Engineer: The target is an Escherichia coli protein involved in colanic acid production: MSNLDSGQLRPAGTVSATGASNLSDLEDKLAEKAREQGAKGYVINSAGGNDQMFGTATIYQITPPT

The starting antibody Fv is: VH: QVQLQESGPGLVKPSETLSLTCTVSGGSISSGTDYWGWIRQPPGKGLEWIGSISYRGSTEYNPSLKSRVTISVDTSKNQFSLKMNSMTAADTAVYYCARDPVESDDRGIAFFPDAFDYWGQGTLVTVSS VL: QSALTQPPSVSGAPGQRVAISCTGSSANIGAGDYVHWYQQLPRTAPKLLIYGNSNRPSGVPDRFSGSQSGTSASLVITGLQPEDEADYFCQSYDDSLNALVFGTGTKVTVL

Modelled complex:
């Protein structure tokens, strides 16, 4: 994937999720929470646990062009 | 290659409910964080986004249509569907299903571009008595 | 609602350059929402041509380019070919409408 204009993205908070059955399920939960908050993107920060995984992601917003 | 195909009736009576299904092939709707959308185009006119759904069932709707639209997903059939109540002549259009993918950049940021990279062929729905 | 406005038509001879404007507002392009472009050949589905203001998907010729400035975006076709005769739509997200919005569409005619 080429560099989408990522210089416009700024960190805009954190989301968390719990109760995920595996790592893929955790990412899906975090992505859904990010999208629900109107985020334009996310990066997973942490993931832990085994059968009930938990984690966090930083959400990103686009800064208006100046 | 992901491919999408719309199916459903081409003729709907006024006040009745439209029901369309999109069948996805060449990929799984449950393998990722993509959204799956419905877009319509009245003959000779522009495009209107109706709504989108994730495989987990999370929905986003065009607020102008939300009161009469329901989008659903059936992962076991690799399909998603559109119901639109109270159809009128103004709803006559070609209806498309399409994929809204998540993209990643070199920094590992996942983006929701809100763009549609694969489209079905479209199905004409005529509302007529 | 025409949150994104495009000229109804543009034309050019083969080999020439044409530009299609997409005029938005502070609620969409001016808010930093990405602009995408679609090509729609006669009686076919739209095809993603440009995404994220300026990126070309695999298989799209480099004679197509996109840009964004202020509240507007532009699609440029250089080296115009007869097969480029189609309708072109821009698309973005509008923060005030809380919806994905498409431009009014531009018919490109190759003379």
């Amino acid at each position: 994937m080429s560099n989408l204009d990522s210089g416009q993205l700024r960190p805009a908070g954190t989301v968390s999720a719990t109760g995920a059955s595996n790592l893929s399920d955790l990412e899906d939960k975090l992505a859904e929470k990010a999208r629900e908050q109107g985020a334009k993107g996310y990066v997973i920060n942490s993931a832990g646990g085994n059968d009930q995984m938990f984690g966090t992601a930083t959400i990103y917003q686009i800064t208006p062009p100046t | 290659q992901v491919q999408l195909q719309e199916s459903g009736p081409g003729l709907v009576k006024p006040s009745e409910t439209l029901s369309l299904t999109c069948t996805v092939s060449g990929g799984s709707i449950s393998s990722g964080t993509d959204y799956w959308g419905w877009i319509r185009q009245p003959p000779g006119k522009g495009l209107e986004w109706i709504g989108s759904i994730s495989y987990r069932g999370s929905t986003e709707y065009n607020p102008s249509l939300k009161s009469r639209v329901t989008i659903s997903v059936d992962t076991s059939k690799n399909q998603f569907s559109l119901k639109m109540n109270s159809m009128t002549a103004a709803d006559t259009a070609v209806y498309y299903c399409a994929r809204d993918p998540v993209e990643s950049d070199d920094r590992g940021i996942a983006f929701f571009p809100d763009a549609f990279d694969y489209w079905g062929q479209g199905t004409l729905v005529t509302v007529s008595s | 609602q025409s949150a994104l406005t495009q000229p109804p038509s543009v034309s050019g001879a083969p080999g020439q350059r044409v530009a299609i404007s997409c005029t938005g507002s502070s609620a969409n392009i001016g808010a930093g929402d990405y602009v995408h472009w679609y090509q729609q050949l006669p009686r076919t589905a739209p095809k993603l041509l440009i995404y994220g203001n300026s990126n070309r998907p695999s298989g799209v010729p480099d004679r197509f380019s996109g840009s964004q400035s202020g509240t507007s975006a532009s699609l440029v076709i250089t080296g115009l070919q007869p097969e480029d005769e189609a309708d072109y739509f821009c698309q973005s997200y509008d923060d005030s409408l809380n919806a994905l919005v498409f431009g009014t569409g531009t018919k490109v005619t190759v003379l």

Where does it sit?

Analyst: Against a helix spanning Asp25 to Glu36, a strand from Lys40 to Val43, and the N-terminal residues. Binder residues carry HC or LC, for heavy or light chain, and unlabelled residues are the target's. Numbering runs sequentially along each chain. All structures and outcomes here are computed, and none has been measured experimentally.

Engineer: What about HC Y55D with LC G30L/D33R? HC Tyr55 hydrogen-bonds to Asp28, LC Gly30 grazes Pro65, and LC Asp33 salt-bridges Lys40.

Analyst: That is expected to hurt. HC Asp55 now faces Asp28 and LC Arg33 faces Lys40, so two attractions probably become repulsions.

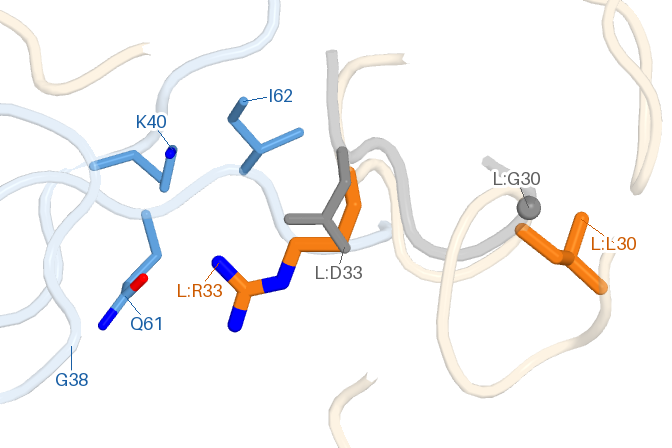
LC D33R/G30L near Lys40 and Ile62, with old side chains gray, new ones orange and target residues blue. These views use one predicted model apiece and draw its polar contacts as dashes; the discussion ignores those that don't recur across predictions.

Engineer: And HC S104N/G108V with LC Y34S? HC Ser104 has no stable contact, HC Gly108 skims Tyr42 and Val43, and LC Tyr34 rests against Leu4 and Ile62.

Analyst: Expect it to hurt badly. HC Val108 meets Val43, but packing on Leu4 thins and HC Arg107 loses its bond to Ser6. Replacing glycine may strain CDR-H3, though no change is isolated.

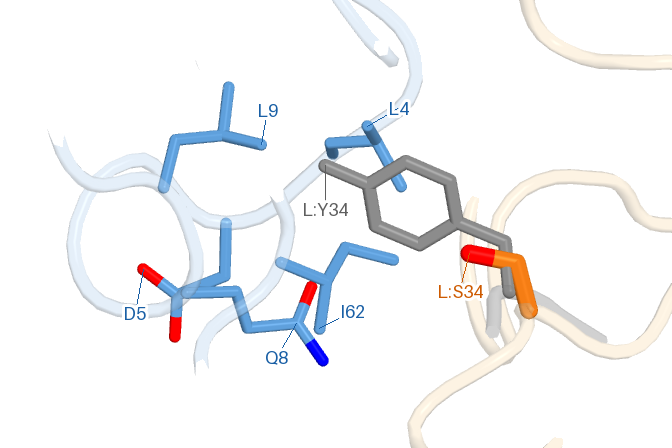
LC Y34S near Leu4 and Ile62.

Engineer: Take HC Y35D/S58R/A110F. HC Tyr35 leans on Arg35, HC Ser58 hydrogen-bonds to Glu32, and HC Ala110 meets Tyr42 through backbone and packing.

Analyst: This candidate is expected to help and becomes the best design so far. HC Asp35 pairs with Arg35, HC Arg58 pairs with Glu32, and HC Phe110 keeps the backbone bond while offering Tyr42 a ring. Either the charge pairs or the packing could be responsible.

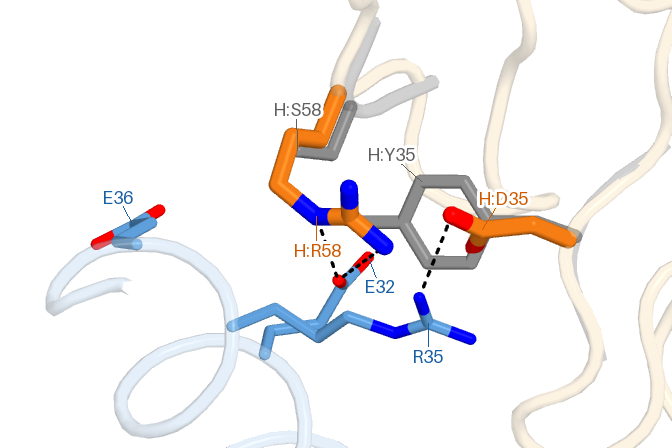
HC S58R/Y35D near Glu32, Arg35 and Glu36.

Engineer: From there, what of HC D35Y/R58S with LC D33Y? The old residues salt-bridge Arg35, Glu32 and Lys40, respectively.

Analyst: They are expected to hurt. Both tyrosines merely pack, and HC Ser58 hardly reaches the helix. Other residues take over at Glu32 and Arg35, so the uncompensated Lys40 bridge may matter more.

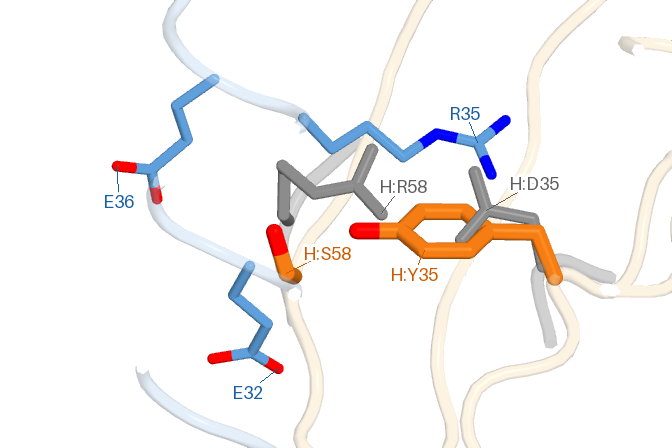
HC R58S/D35Y near Glu32, Arg35 and Glu36.

Engineer: How about HC I109F alone? The isoleucine currently lies against Val43.

Analyst: It is expected to help, and it is carried forward. HC Phe109 reaches Ser6, Leu9, Gly41, Val43 and Tyr60. The broader ring probably fills this largely nonpolar patch better.

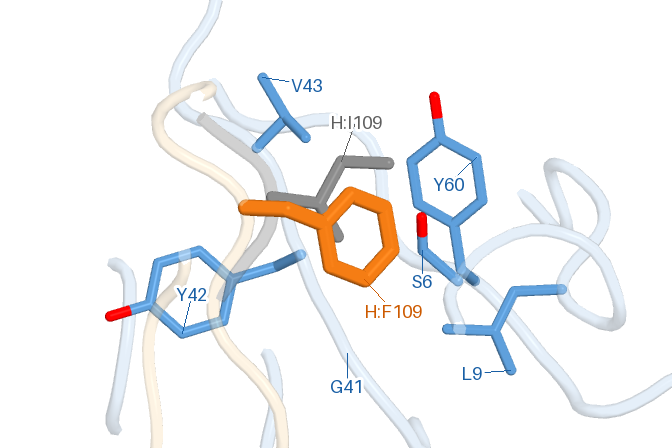
HC I109F among Ser6, Leu9, Val43 and Tyr60.

Engineer: Consider HC R58K/S104R/F110Y. HC Arg58 bridges Glu32 and touches Arg35 and Glu36, HC Ser104 brushes Ser2, and HC Phe110 holds Tyr42.

Analyst: The set is expected to hurt. HC Tyr110 adds Ile44, but HC Arg104 finds no partner and HC Lys58 retains only Glu36. HC Ser54 also loses Glu32, suggesting a looser hold on the helix.

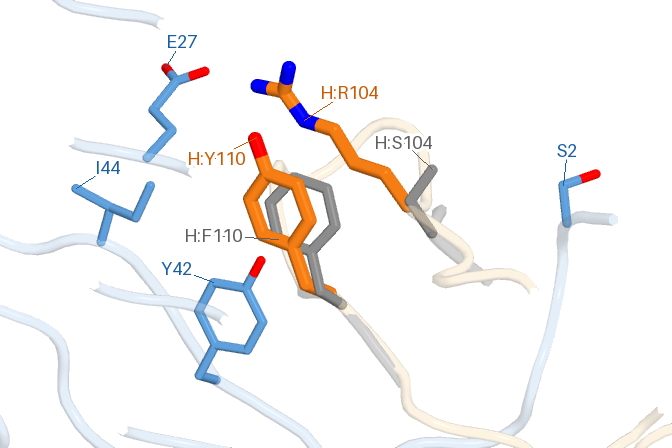
HC F110Y/S104R with Ser2, Tyr42 and Ile44.

Engineer: And HC D105T/F109I/D114E? HC Asp105 grazes Ser2 and Ser6, HC Phe109 covers the Val43 patch, and HC Asp114 bridges Lys40.

Analyst: Together they are expected to hurt. HC Thr105 settles against Leu4 and Ser6, and HC Glu114 keeps the bridge, but HC Ile109 misses Ser6. Losing the ring is the likeliest cause, given the earlier single change.

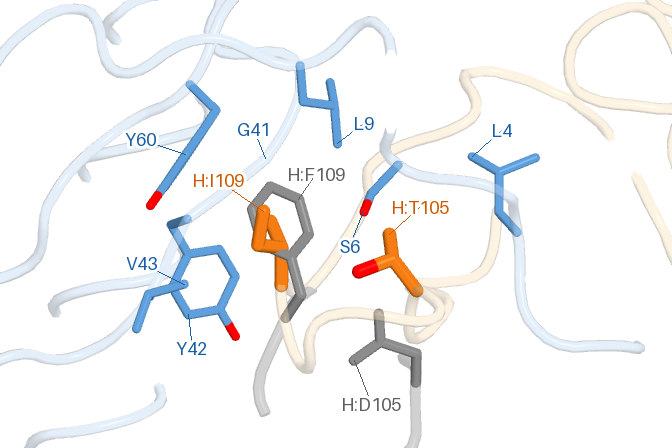
HC F109I/D105T near Leu4, Ser6, Val43 and Tyr60.

Engineer: What about HC D35Y with LC I29F/G32Q? HC Asp35 bridges Arg35 but sits near Glu32, while both LC residues skim the target's C-terminal tail.

Analyst: Little difference is expected, so nothing is adopted. HC Tyr35 packs against Arg35 while HC Glu60 and HC Asp114 supply bridges, which plausibly compensates. The LC replacements make almost no contact.

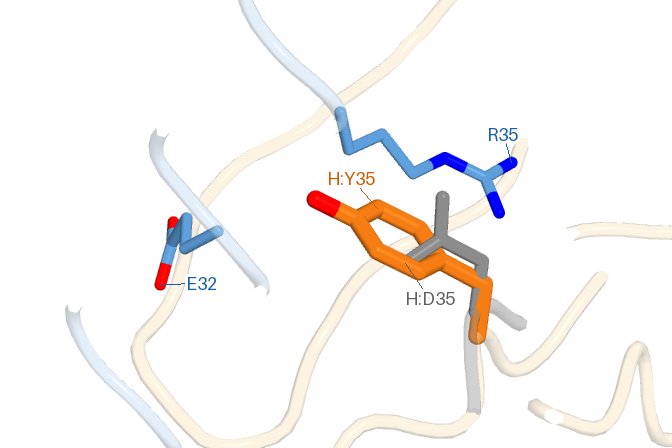
HC D35Y beside Glu32 and Arg35.

Engineer: And LC Y93F, where the tyrosine only brushes Lys40?

Analyst: It is expected to be neutral and is not kept. Phenylalanine makes the same glancing contact, so the hydroxyl seems dispensable.

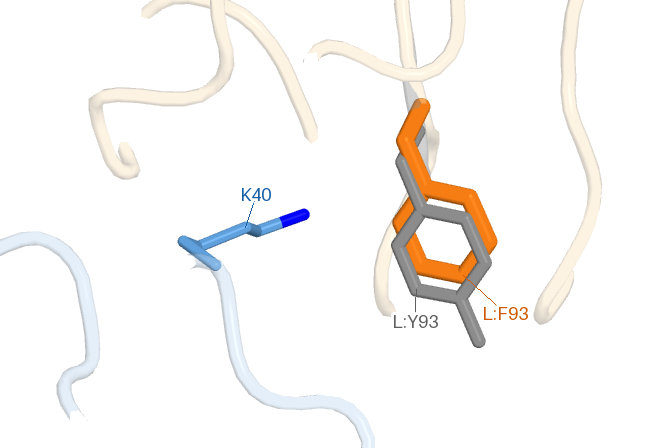
LC Y93F near Lys40.

Engineer: What does LC Y34D do alone? That ring packs against Leu4 and Ile62.

Analyst: It is expected neither to help nor to hurt, and is set aside. LC Asp34 only grazes Ser2. The ring's packing appears expendable, so its loss alone is unlikely to explain the candidate containing LC Y34S.

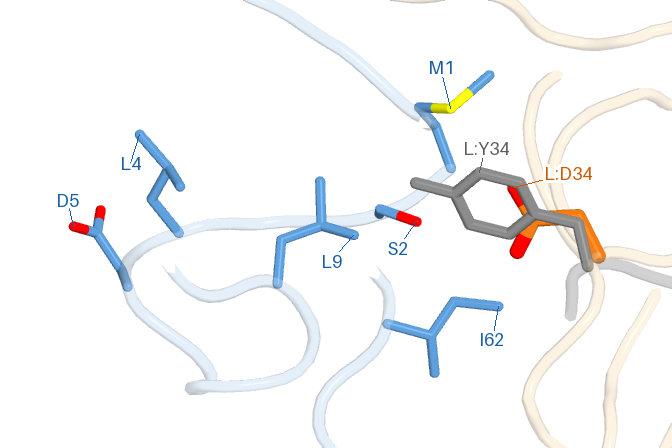
LC Y34D near Ser2, Leu4 and Ile62.

Engineer: Take HC T33K/D100A/F110I. HC Thr33 touches Asp28 and Ala31 and bonds to Arg35 through the backbone, HC Asp100 bridges Arg35, and HC Phe110 holds Tyr42.

Analyst: These are expected to hurt. HC Lys33 gains a bridge to Asp28 and HC Ile110 retains Tyr42, but Arg35 loses its bonds to both HC 33 and HC 100. That loss may outweigh the new pair.

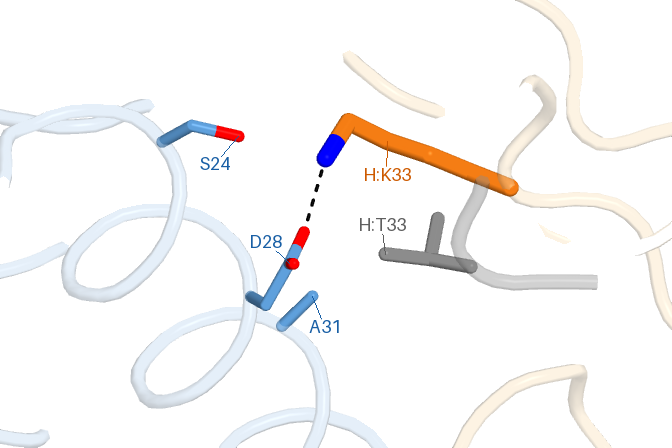
HC T33K near Asp28 and Ala31.

Engineer: How about HC D35W/S54M/F112W? HC Asp35 bridges Arg35, HC Ser54 bonds to Glu32, and HC Phe112 lies among Ala34, Arg35 and Tyr42, with a backbone bond to Lys40.

Analyst: No real shift is expected, and the best design so far stands. The tryptophans pack against Arg35, HC Met54 meets Glu32, and the backbone bond survives. Both HC 35 and HC 112 apparently accommodate larger rings.

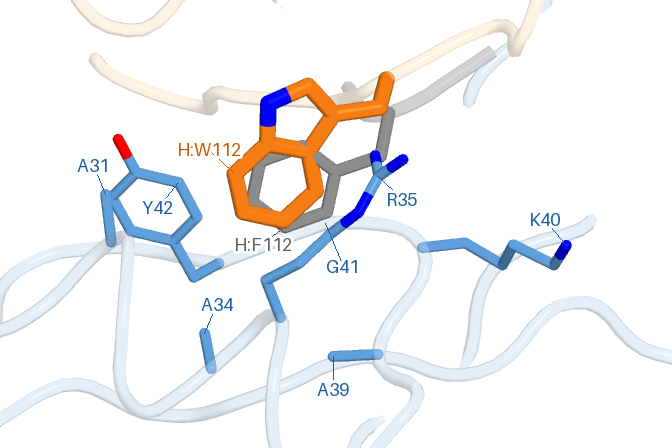
HC F112W among Ala31, Ala34, Arg35 and Tyr42.

Engineer: And HC D35R/F112H with LC D33G? The aspartates bridge Arg35 and Lys40, and HC Phe112 sits between helix and strand.

Analyst: This is expected to hurt severely. No reliable placement emerges, so contacts cannot explain it. Plausibly, HC Arg35 repels the target's Arg35, histidine is too polar for that groove, and glycine abandons Lys40.

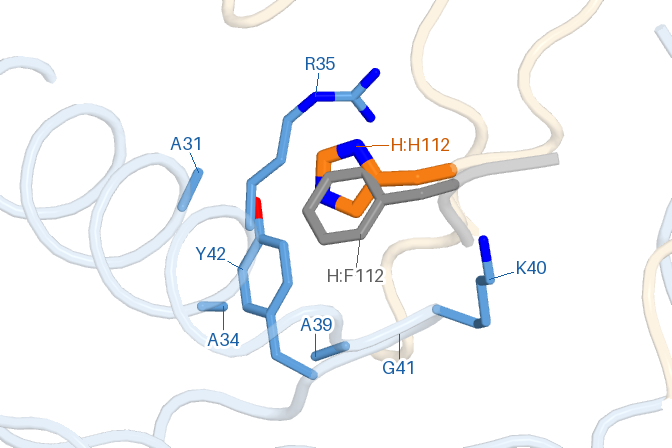
HC F112H with Ala34, Arg35, Lys40 and Tyr42.

Engineer: What of HC D35Y/A115V with LC Y34D? HC Asp35 bridges Arg35 near Glu32, HC Ala115 has no stable contact, and LC Tyr34 touches Leu4 and Ile62.

Analyst: The combination is expected to help, making it the best design so far. HC Tyr35 hydrogen-bonds to Glu32, HC Glu60 and HC Asp114 bridge Arg35, and LC Asp34 bonds to Asn3's backbone. HC Val115 still has no target partner and might support the loop indirectly. The other two changes appeared in neutral candidates, so the gain may depend on their context.

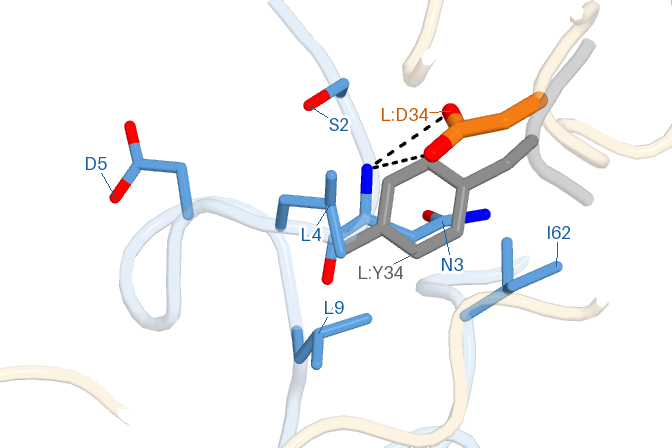
LC Y34D near Ser2, Asn3 and Leu4.

Engineer: Consider HC F109G with LC G30Y/D34P. HC Phe109 fills the Val43 patch, LC Gly30 grazes Pro65, and LC Asp34 holds Ser2 and Asn3.

Analyst: Expect that to hurt a great deal. LC Tyr30 reaches Pro65, but HC Gly109 leaves the patch nearly bare and LC Pro34 loses Asn3. Both losses probably contribute.

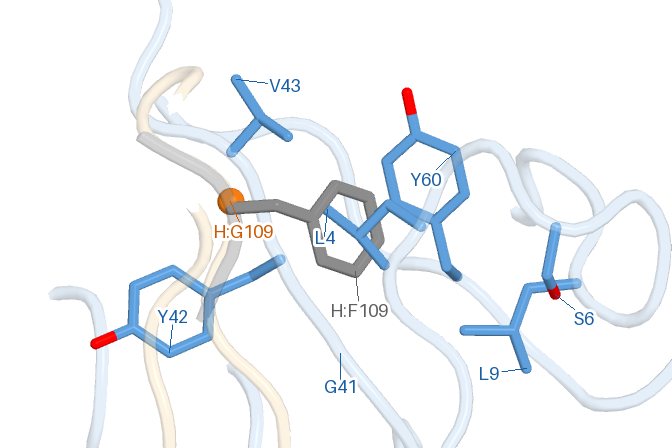
HC F109G with Leu9, Val43 and Tyr60.

Engineer: And HC R58K/E60D/F110Q? HC Arg58 touches Glu36 near Arg35, HC Glu60 bridges Arg35, and HC Phe110 holds Tyr42.

Analyst: They are expected to hurt substantially. HC Lys58 bridges Glu36 and HC Gln110 keeps its Tyr42 contacts, but HC Asp60 scarcely reaches Arg35, and two hydrogen bonds to Glu32 disappear. A shorter acid and a lost ring could both matter.

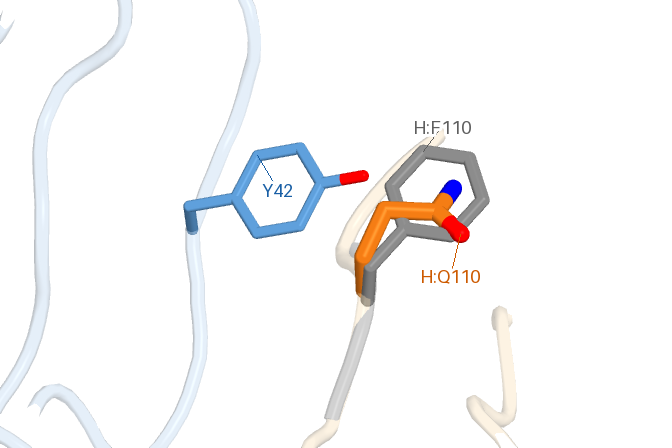
HC F110Q beside Tyr42.

Engineer: Which design comes out best overall?

Analyst: The one carrying HC S58R/I109F/A110F/A115V and LC Y34D, with HC 35 back to tyrosine. Its interface is modelled with confidence and predicted to be far better than the starting one: VH: QVQLQESGPGLVKPSETLSLTCTVSGGSISSGTDYWGWIRQPPGKGLEWIGSISYRGRTEYNPSLKSRVTISVDTSKNQFSLKMNSMTAADTAVYYCARDPVESDDRGFFFFPDVFDYWGQGTLVTVSS VL: QSALTQPPSVSGAPGQRVAISCTGSSANIGAGDDVHWYQQLPRTAPKLLIYGNSNRPSGVPDRFSGSQSGTSASLVITGLQPEDEADYFCQSYDDSLNALVFGTGTKVTVL

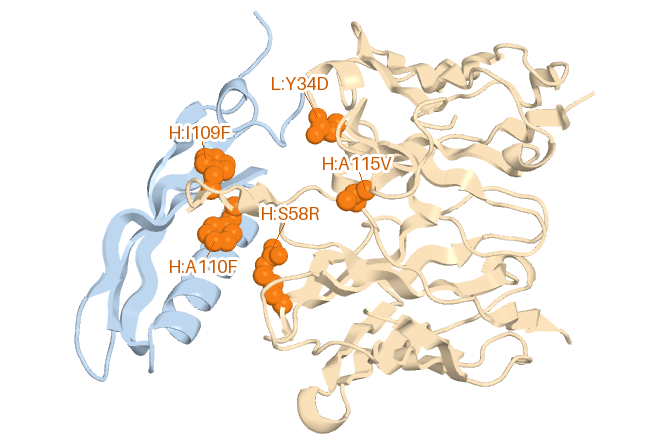
The final complex, with the target pale blue, the binder pale orange and side chains differing from the start as orange spheres.

Engineer: So what does this target want from a binder?

Analyst: The predictions favor an aromatic stretch of CDR-H3 along the strand, with backbone bonds to Tyr42 and Lys40. The clearest evidence is for phenylalanine at HC 109, against Leu9, Val43 and Tyr60. They also favor phenylalanine at HC 110, and a large ring at HC 112 between helix and strand. HC Phe111, never varied, covers the N-terminal segment.

Around that core, they favor acids at HC 60, HC 100, HC 114 and LC 33 for Arg35 and Lys40, hydrogen-bond donors facing Asp28 and Glu32, and arginine at HC 58. HC 35 tolerates an acid or a ring. They disfavor shrinking HC 109, stripping away those acids, and placing like charges opposite Asp28 or Lys40, though most of this evidence comes from combined changes.